# Editing a nanobody against a helix-turn-helix protein

The target was a helix-turn-helix domain-containing protein.

Target sequence: MNKTPQYMNYAQTMDYLGIHSYKTLYKFIREGLKVSNVAGTKRIKKTDVDDFMKKHTANPLPYDYDGFYD

Starting nanobody, numbered sequentially along the chain: QVQLQESGGGLVQAGGSLRLSCAASGRTSYIFAMGWFRQAPGKEREFVATIKLIDDSTYYTDSVKGRFTISRDNAKNTVYLQMNSLKPDDTAVYYCAATLEDWDTLTTESQYAYWGQGTQVTVSS

A model of the two together, with the target as the first chain:
């Protein structure tokens, strides 16, 4: 009955979060968003994204809009 | 959905130079790394060079170090392979490749989900 939590790659995570820059994603990772190494690549568990966002909703992180990747 | 288109291949004398270009379109802001692979007749496709787009770090196969340089132009969403001191052994179809994932290594073709059609490079002696 227990479901395995969905794991996302970085592009899926950015879509889920509504961000458009690896720089912003890496900032979230530095601020505590957990990353797993799975089969030689990086994955982010959807529940960890939800927990990270819940923790930061009452005290939001500085979210810089940087527009384009570079 | 990323599309890649190579250009710049051709025939060149040994010792000469060529610059390959790979233009990316579609979801280009999601690309983690872009690189070049090559396939000589009768051989497996092999890694040549890659560049991580977040920090411009580069990796090369040993046989091209010092002769080839991978670089990028962010304004054009384009990656380049400058090939100097070309040898007949460099003759191959060169493929541009892209990945959206932060792999531990970037030297294996299965790590790249998006591929161009290839451009022929022929080095005559």
């Amino acid at each position: 009955m227990n479901k395995t939590p969905q794991y996302m790659n970085y592009a899926q995570t950015m879509d889920y979060l509504g961000i458009h820059s690896y720089k912003t994603l890496y900032k979230f990772i530095r601020e505590g968003l957990k990353v797993s190494n799975v089969a030689g690549t990086k994955r982010i568990k959807k529940t960890d994204v939800d927990d990270f966002m819940k923790k930061h909703t009452a005290n939001p992180l500085p979210y810089d809009y940087d527009g384009f990747y570079d | 959905q990323v599309q890649l288109q190579e250009s710049g291949g051709g025939l060149v004398q040994a010792g000469g130079s060529l610059r390959l270009s790979c233009a990316a379109s579609g979801r280009t802001s999601y690309i983690f790394a872009m690189g070049w692979f090559r396939q000589a007749p009768g051989k497996e496709r092999e890694f040549v060079a890659t560049i991580k787009l977040i920090d411009d770090s580069t990796y090369y196969t040993d046989s091209v170090k010092g002769r080839f340089t991978i670089s990028r132009d962010n304004a054009k969403n384009t990656v380049y392979l400058q090939m100097n001191s070309l040898k007949p052994d460099d003759t191959a179809v060169y493929y541009c490749a892209a990945t959206l994932e932060d792999w531990d290594t970037l030297t294996t073709e299965s790590q790249y989900a998006y591929w161009g059609q290839g451009t022929q490079v022929t080095v005559s002696s």

Every structure and binding outcome here was predicted by a computer model, not measured.

## p.Tyr30Trp, p.Phe32Gln and p.Ile54Asp

The first mutant combined p.Tyr30Trp and p.Phe32Gln in the binder's CDR1 loop with p.Ile54Asp in CDR2. The starting design could not be placed reliably on the target, so the old contacts were unknown. The predicted effect on binding was negative. The mutant was also unplaced, leaving no contacts to explain why, and the start remained the working design.

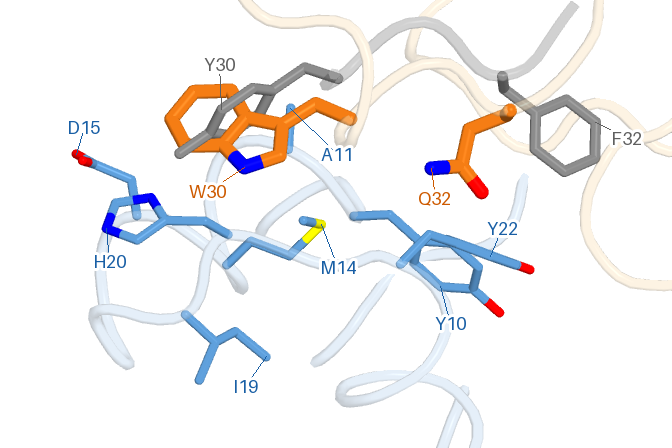
Binder edits p.Tyr30Trp and p.Phe32Gln with target Ala11, Asp15 and Tyr22; close-ups show old side chains in gray, new ones in orange and target residues in blue. The close-ups each come from a single predicted structure, whose polar contacts are dashed; only those that persist from model to model count as bonds in the text.

## p.Asp102Leu

In CDR3, p.Asp102Leu replaced an acid of unknown contacts with a hydrocarbon side chain. The mutant was predicted to lose affinity and was dropped. Its position stayed uncertain, so any need for the acid could only be inferred.

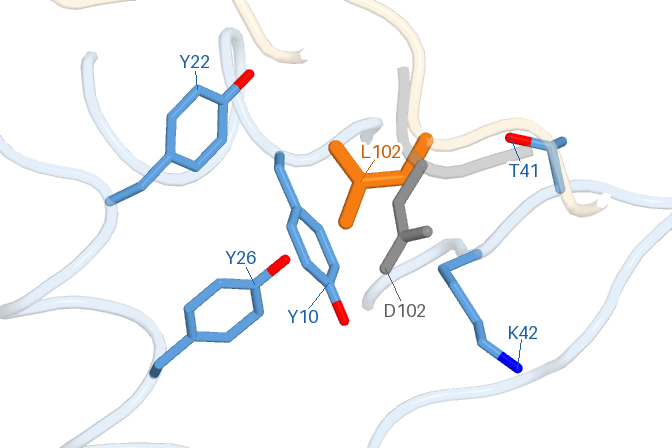
Binder edit p.Asp102Leu with target Tyr10, Thr41 and Lys42.

## p.Leu100Met

The edit p.Leu100Met put a more flexible hydrophobic side chain into CDR3, where leucine had no established partner. Following it, the target was expected to be bound about as well as before. Met100 only grazed target Tyr10 and Ala11, probably too lightly to matter, and was not kept.

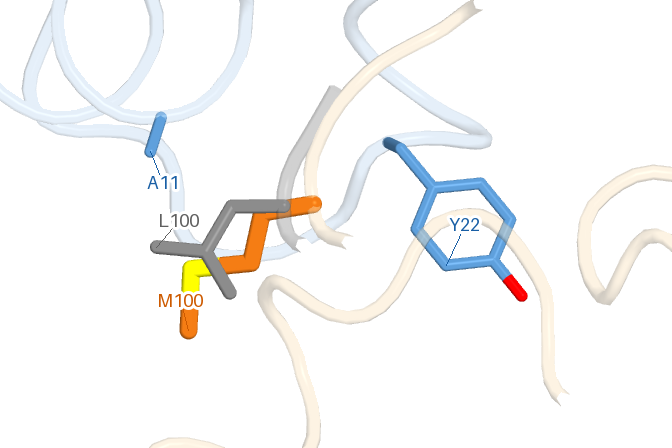
Binder edit p.Leu100Met with target Ala11 and Tyr22.

## p.Leu53Arg

In CDR2, p.Leu53Arg exchanged a leucine, also without known contacts, for a long, positive side chain. With this edit applied, computed binding stayed roughly flat. The model still found no dependable arrangement, so this said little about the position, and leucine stayed.

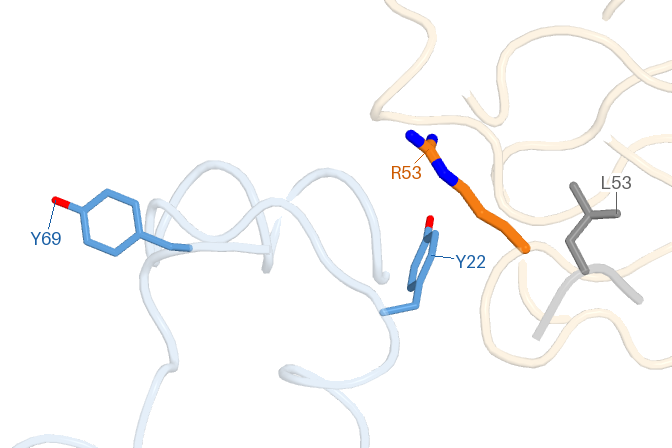
Binder edit p.Leu53Arg with target Tyr22 and Tyr69.

## p.Phe32Ile and p.Met34Val

The edits p.Phe32Ile and p.Met34Val introduced smaller, beta-branched side chains at CDR1 positions whose contacts were undefined. Together they probably improved binding, according to the model, and this mutant became the working design.

The nanobody now had a defined position. Ile32 rested against target Tyr22, while Val34 made no consistent contact. Isoleucine may have fitted the tyrosine ring better, or valine may have shaped the loop from within; the pair could not be separated.

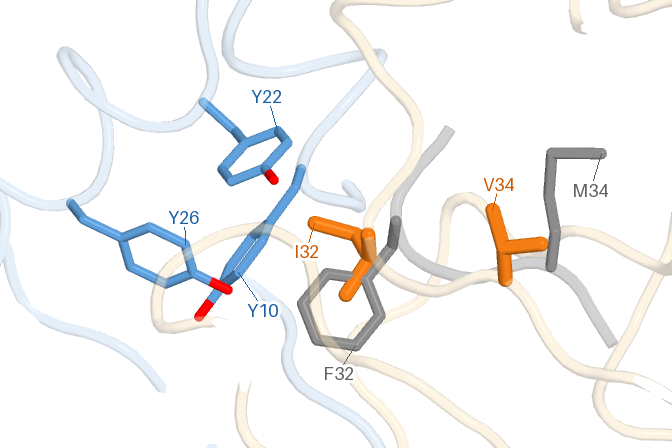
Binder edits p.Phe32Ile and p.Met34Val with target Tyr10, Tyr22 and Tyr26.

## p.Ile32Met, p.Glu101Gln and p.Asp104Asn

This mutant joined p.Ile32Met, at the Tyr22 contact, to p.Glu101Gln and p.Asp104Asn in CDR3. Binder Glu101 had hydrogen-bonded to target Asn9 and formed a salt bridge with Arg43. Binder Asp104 had bonded to target Asn37 and the Gly40 backbone, and paired with Lys42.

The computed effect was negative, and the edits were discarded. The nanobody's placement became uncertain. Neutral amides cannot form salt bridges, a plausible cause, though the unbranched methionine may have contributed.

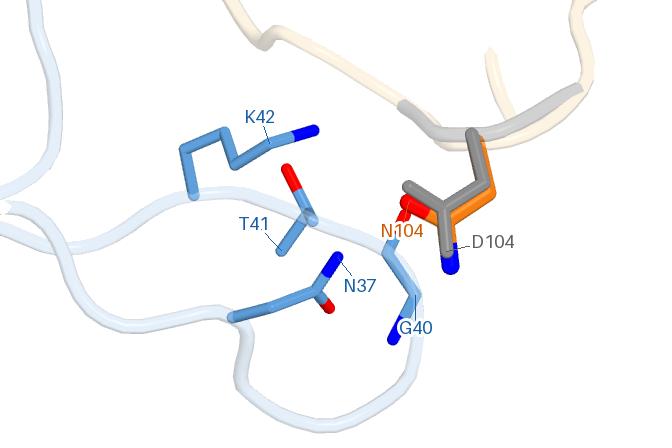
Binder edit p.Asp104Asn, overlaid on the working design's pose, with target Asn37, Gly40 and Lys42.

## p.Leu100Met and p.Glu101Asp

Here p.Leu100Met accompanied p.Glu101Asp, which shortened the acid by one carbon. Binder Leu100 had brushed target Ala11, and Glu101 had engaged Asn9 and Arg43. The mutant was predicted to keep about the same affinity, so the working design stood.

Met100 sat more snugly against Ala11, and Asp101 kept the Asn9 hydrogen bond but lost the Arg43 salt bridge. Either the changes offset each other or neither mattered much.

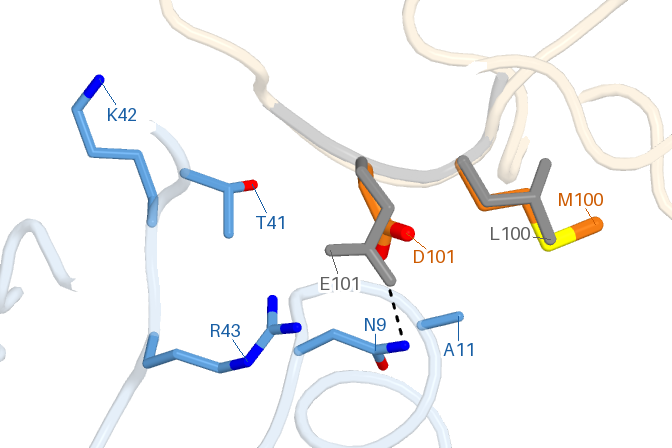
Binder edits p.Glu101Asp and p.Leu100Met with target Asn9, Ala11 and Arg43.

## p.Ile32Leu, p.Glu101Pro and p.Asp102Asn

The edits p.Ile32Leu and p.Glu101Pro altered the residues facing target Tyr22 and Asn9/Arg43, respectively, while p.Asp102Asn neutralized an acid. Binder Asp102 had hydrogen-bonded to target Tyr10, lain against Tyr10 and Lys42, and made backbone-mediated bonds with Thr41 and Lys42.

Following these edits, the target was predicted to be bound far worse, and none was kept. No reliable complex emerged. Proline restricts backbone geometry and may have distorted CDR3 beside the target's strand, but the lost charges or leucine's different branching could also have been responsible.

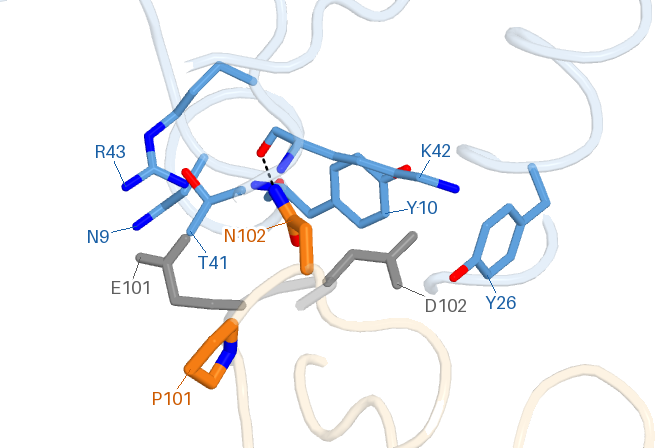
Binder edits p.Asp102Asn and p.Glu101Pro with target Asn9, Tyr10, Lys42 and Arg43.

## p.Tyr30Lys and p.Asp102Lys

The edits p.Tyr30Lys and p.Asp102Lys put positive charges into CDR1 and CDR3. Binder Tyr30 had covered Ala11, Met14 and Asp15 on a target helix and hydrogen-bonded to Asp15; Asp102 had adjoined target Tyr10 and Lys42.

With both applied, modelled binding fell sharply, and the mutant was set aside. Its docking was unresolved. Lys102 may have been repelled by target Lys42, while Lys30 lacked a flat ring to cover the helix.

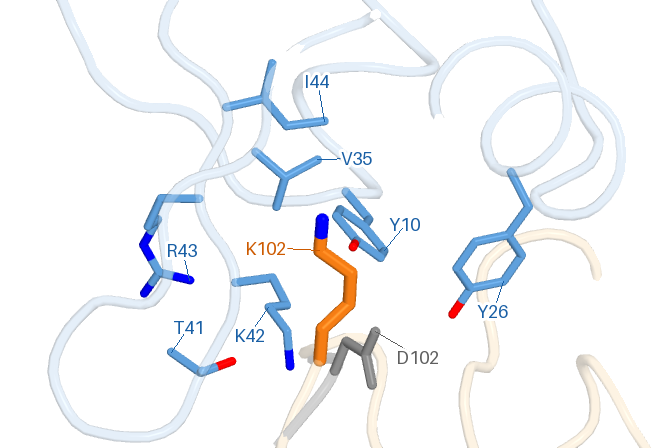
Binder edit p.Asp102Lys, overlaid on the working design's pose, with target Tyr10, Lys42 and Arg43.

## p.Ile31Thr and p.Leu53Phe

The edits p.Ile31Thr and p.Leu53Phe both concerned target Tyr22. Binder Ile31 had just reached it, whereas Leu53 had leaned against it and made a hydrogen bond involving the backbone. The model suggested that the pair impaired binding, so it was dropped. The mutant had no trustworthy placement. Phenylalanine may have crowded Tyr22, although a cost from the more polar threonine could not be excluded.

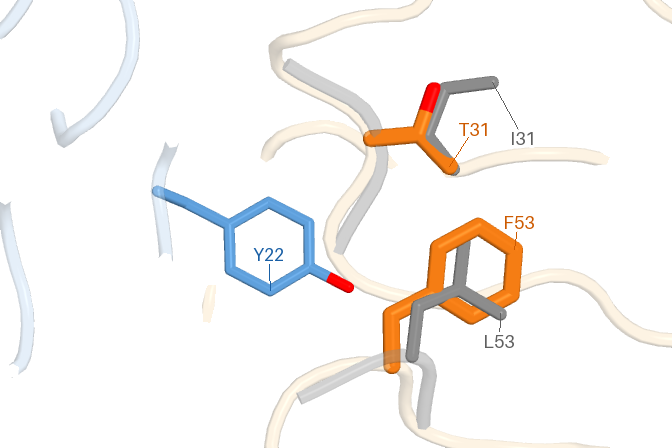
Binder edits p.Leu53Phe and p.Ile31Thr, overlaid on the working design's pose, with target Tyr22.

## p.Arg27Leu and p.Tyr30Asp

In CDR1, p.Arg27Leu and p.Tyr30Asp changed the partners of target Asp15: binder Arg27 had formed a salt bridge with it, and Tyr30 a hydrogen bond. The predicted effect was strongly negative, and neither edit survived. The model could no longer position the nanobody. Removing a positive partner while placing an acid beside Asp15 plausibly turned attraction into repulsion.

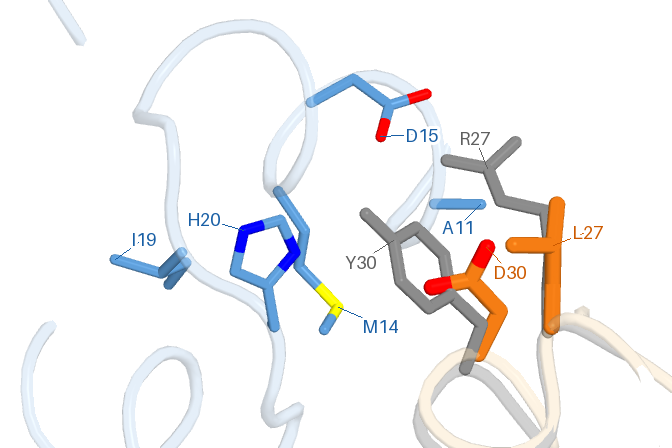
Binder edits p.Tyr30Asp and p.Arg27Leu, overlaid on the working design's pose, with target Ala11, Met14 and Asp15.

## p.Ser29Asp, p.Asp102Glu and p.Asp104Gly

This mutant carried p.Ser29Asp, p.Asp102Glu and p.Asp104Gly. Binder Ser29 had hydrogen-bonded to the backbone of target His20, while the aspartates had held Tyr10, Asn37 and the stretch from Gly40 to Lys42.

The mutant was expected to lose a great deal of affinity and was abandoned. No clear binding mode remained. Glycine offered Lys42 no charge, glutamate may have overreached, and Asp29 could not donate a hydrogen bond as serine's hydroxyl could; any of these might have mattered.

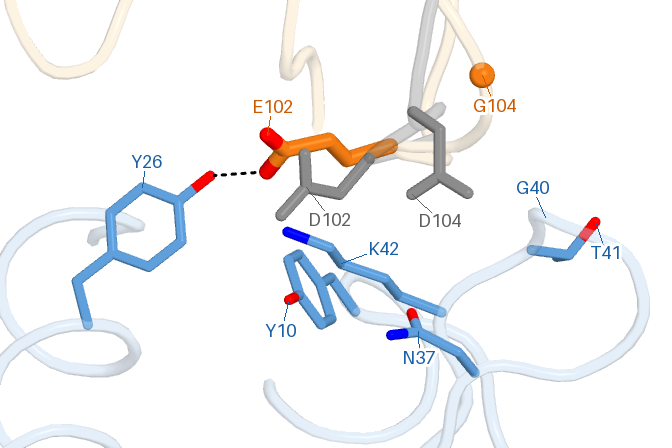
Binder edits p.Asp102Glu and p.Asp104Gly with target Tyr10, Asn37 and Lys42.

## p.Tyr30Trp

On its own, p.Tyr30Trp enlarged the ring lying over target Ala11, Met14 and Asp15. Following the edit, the target was predicted to be bound worse, so tyrosine stayed. The complex became ill-defined. Aromatic character alone was apparently insufficient: tryptophan is bulkier and lacks the hydroxyl suited to bonding with Asp15.

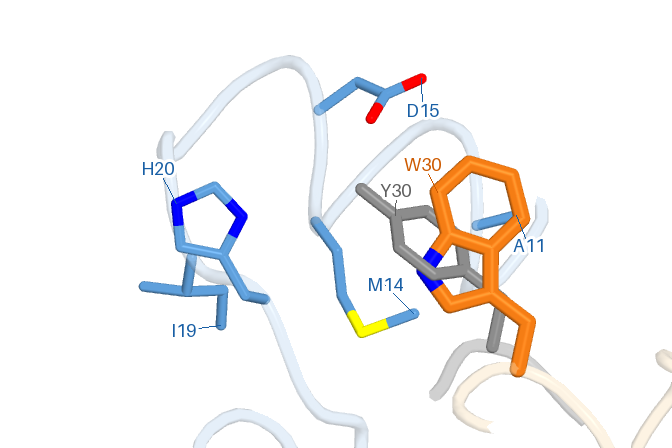
Binder edit p.Tyr30Trp with target Ala11, Met14, Asp15 and His20.

## p.Leu53Ser, p.Glu101Asp and p.Thr108Arg

The edits p.Leu53Ser and p.Glu101Asp shortened side chains that had met target Tyr22 and Asn9/Arg43, respectively. With them came p.Thr108Arg, at a CDR3 position without lasting target contact. When all were applied, computed binding rose greatly, making this the working design.

Ser53 only skimmed Tyr22, Asp101 lightly touched Asn9, Tyr10, Thr41 and Arg43, and Arg108 still had no regular partner. The gains lay elsewhere. Binder Ser29 now nestled against target Ser21 and formed a backbone-to-backbone hydrogen bond with Tyr22, while Tyr30 traded packing against Asp15 for packing against His20. A smaller residue 53 may have let CDR1 settle closer, though no edit was isolated.

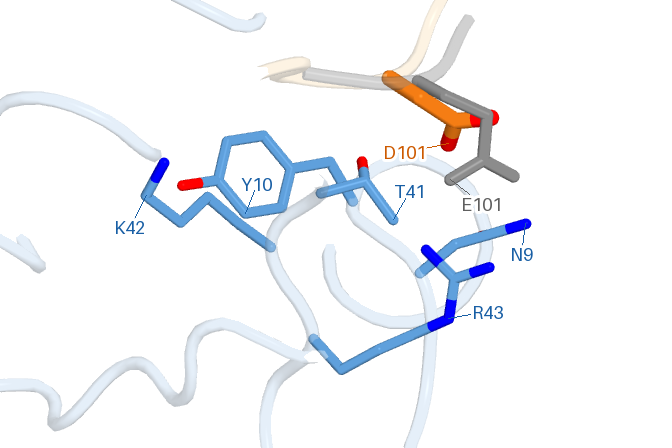
Binder edit p.Glu101Asp with target Asn9, Tyr10, Thr41 and Arg43.

## p.Ile32Val

The edit p.Ile32Val trimmed a carbon from a side chain that by then touched both target Tyr10 and Tyr22. By the model's estimate it improved binding, and it entered the working design. Val32 retained only the Tyr22 contact, so added contact did not explain the gain. Valine perhaps eased a tight fit while preserving beta-branching.

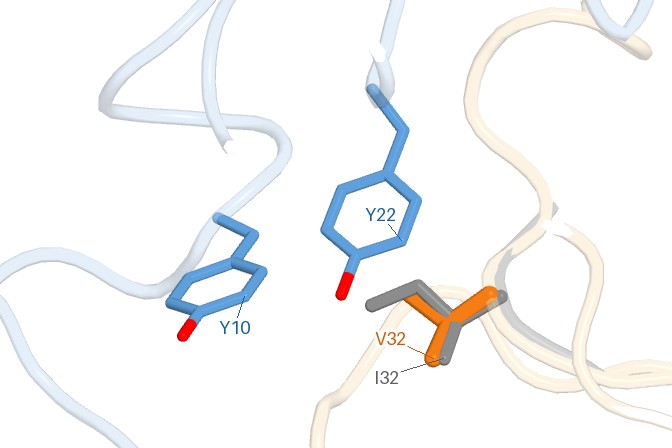
Binder edit p.Ile32Val with target Tyr10 and Tyr22.

## p.Ser53Tyr

In CDR2, p.Ser53Tyr put a large ring where serine had scarcely reached target Tyr22. The predicted effect on binding was strongly negative, and serine was retained.

Tyr53 did press against Tyr22, and both it and binder Ile54 gained backbone-mediated hydrogen bonds to that residue. However, binder Ser29 lost its Ser21 contact and its backbone bond with Tyr22, and framework Arg72 approached the like-charged target Lys23. The ring probably shifted the nanobody, making local contacts at CDR1's expense.

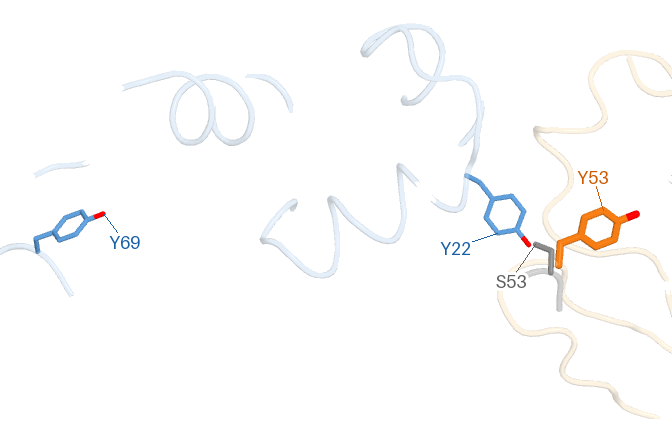
Binder edit p.Ser53Tyr with target Tyr22 and Tyr69.

## The final design

The best design carried p.Phe32Val, p.Met34Val, p.Leu53Ser, p.Glu101Asp and p.Thr108Arg. It was predicted to bind far better than the start, with a confidently modelled interface.

Final sequence: QVQLQESGGGLVQAGGSLRLSCAASGRTSYIVAVGWFRQAPGKEREFVATIKSIDDSTYYTDSVKGRFTISRDNAKNTVYLQMNSLKPDDTAVYYCAATLDDWDTLTRESQYAYWGQGTQVTVSS

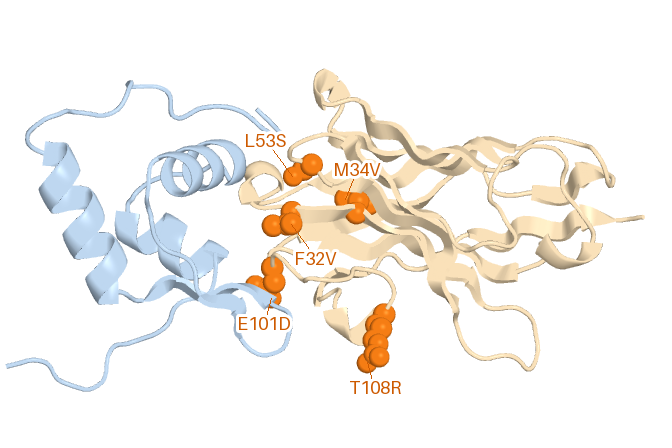
The final complex, with the target pale blue, the binder pale orange and side chains differing from the start as orange spheres.

## What this target wants from a binder

In CDR1, the predictions favored positive Arg27 opposite target Asp15, and Tyr30 lying over Ala11, Met14 and His20 while hydrogen-bonding to Asp15. Small, polar Ser29 bonded to the backbone of target His20 and Tyr22.

Around target Tyr22, they favored modest size: beta-branched valine at binder position 32 and serine at 53. Hydrophobic Ile54 lay against target Tyr22, Lys23 and Tyr26. Framework Asn74 and Asn77 met target Tyr69 and Phe68, respectively, but were never varied.

In CDR3, they favored short acids. Asp102 engaged target Tyr10, Thr41 and Lys42, and Asp104 engaged Asn37, Gly40 and Lys42, with Trp103 against Thr41 between them. Position 101 tolerated either acid, and its Arg43 salt bridge appeared dispensable.

The predictions argued against aromatic bulk at 53 and against replacing Tyr30, even with tryptophan. They also disfavored losing Arg27, Ser29, Asp102 or Asp104, although that evidence came mostly from combined edits.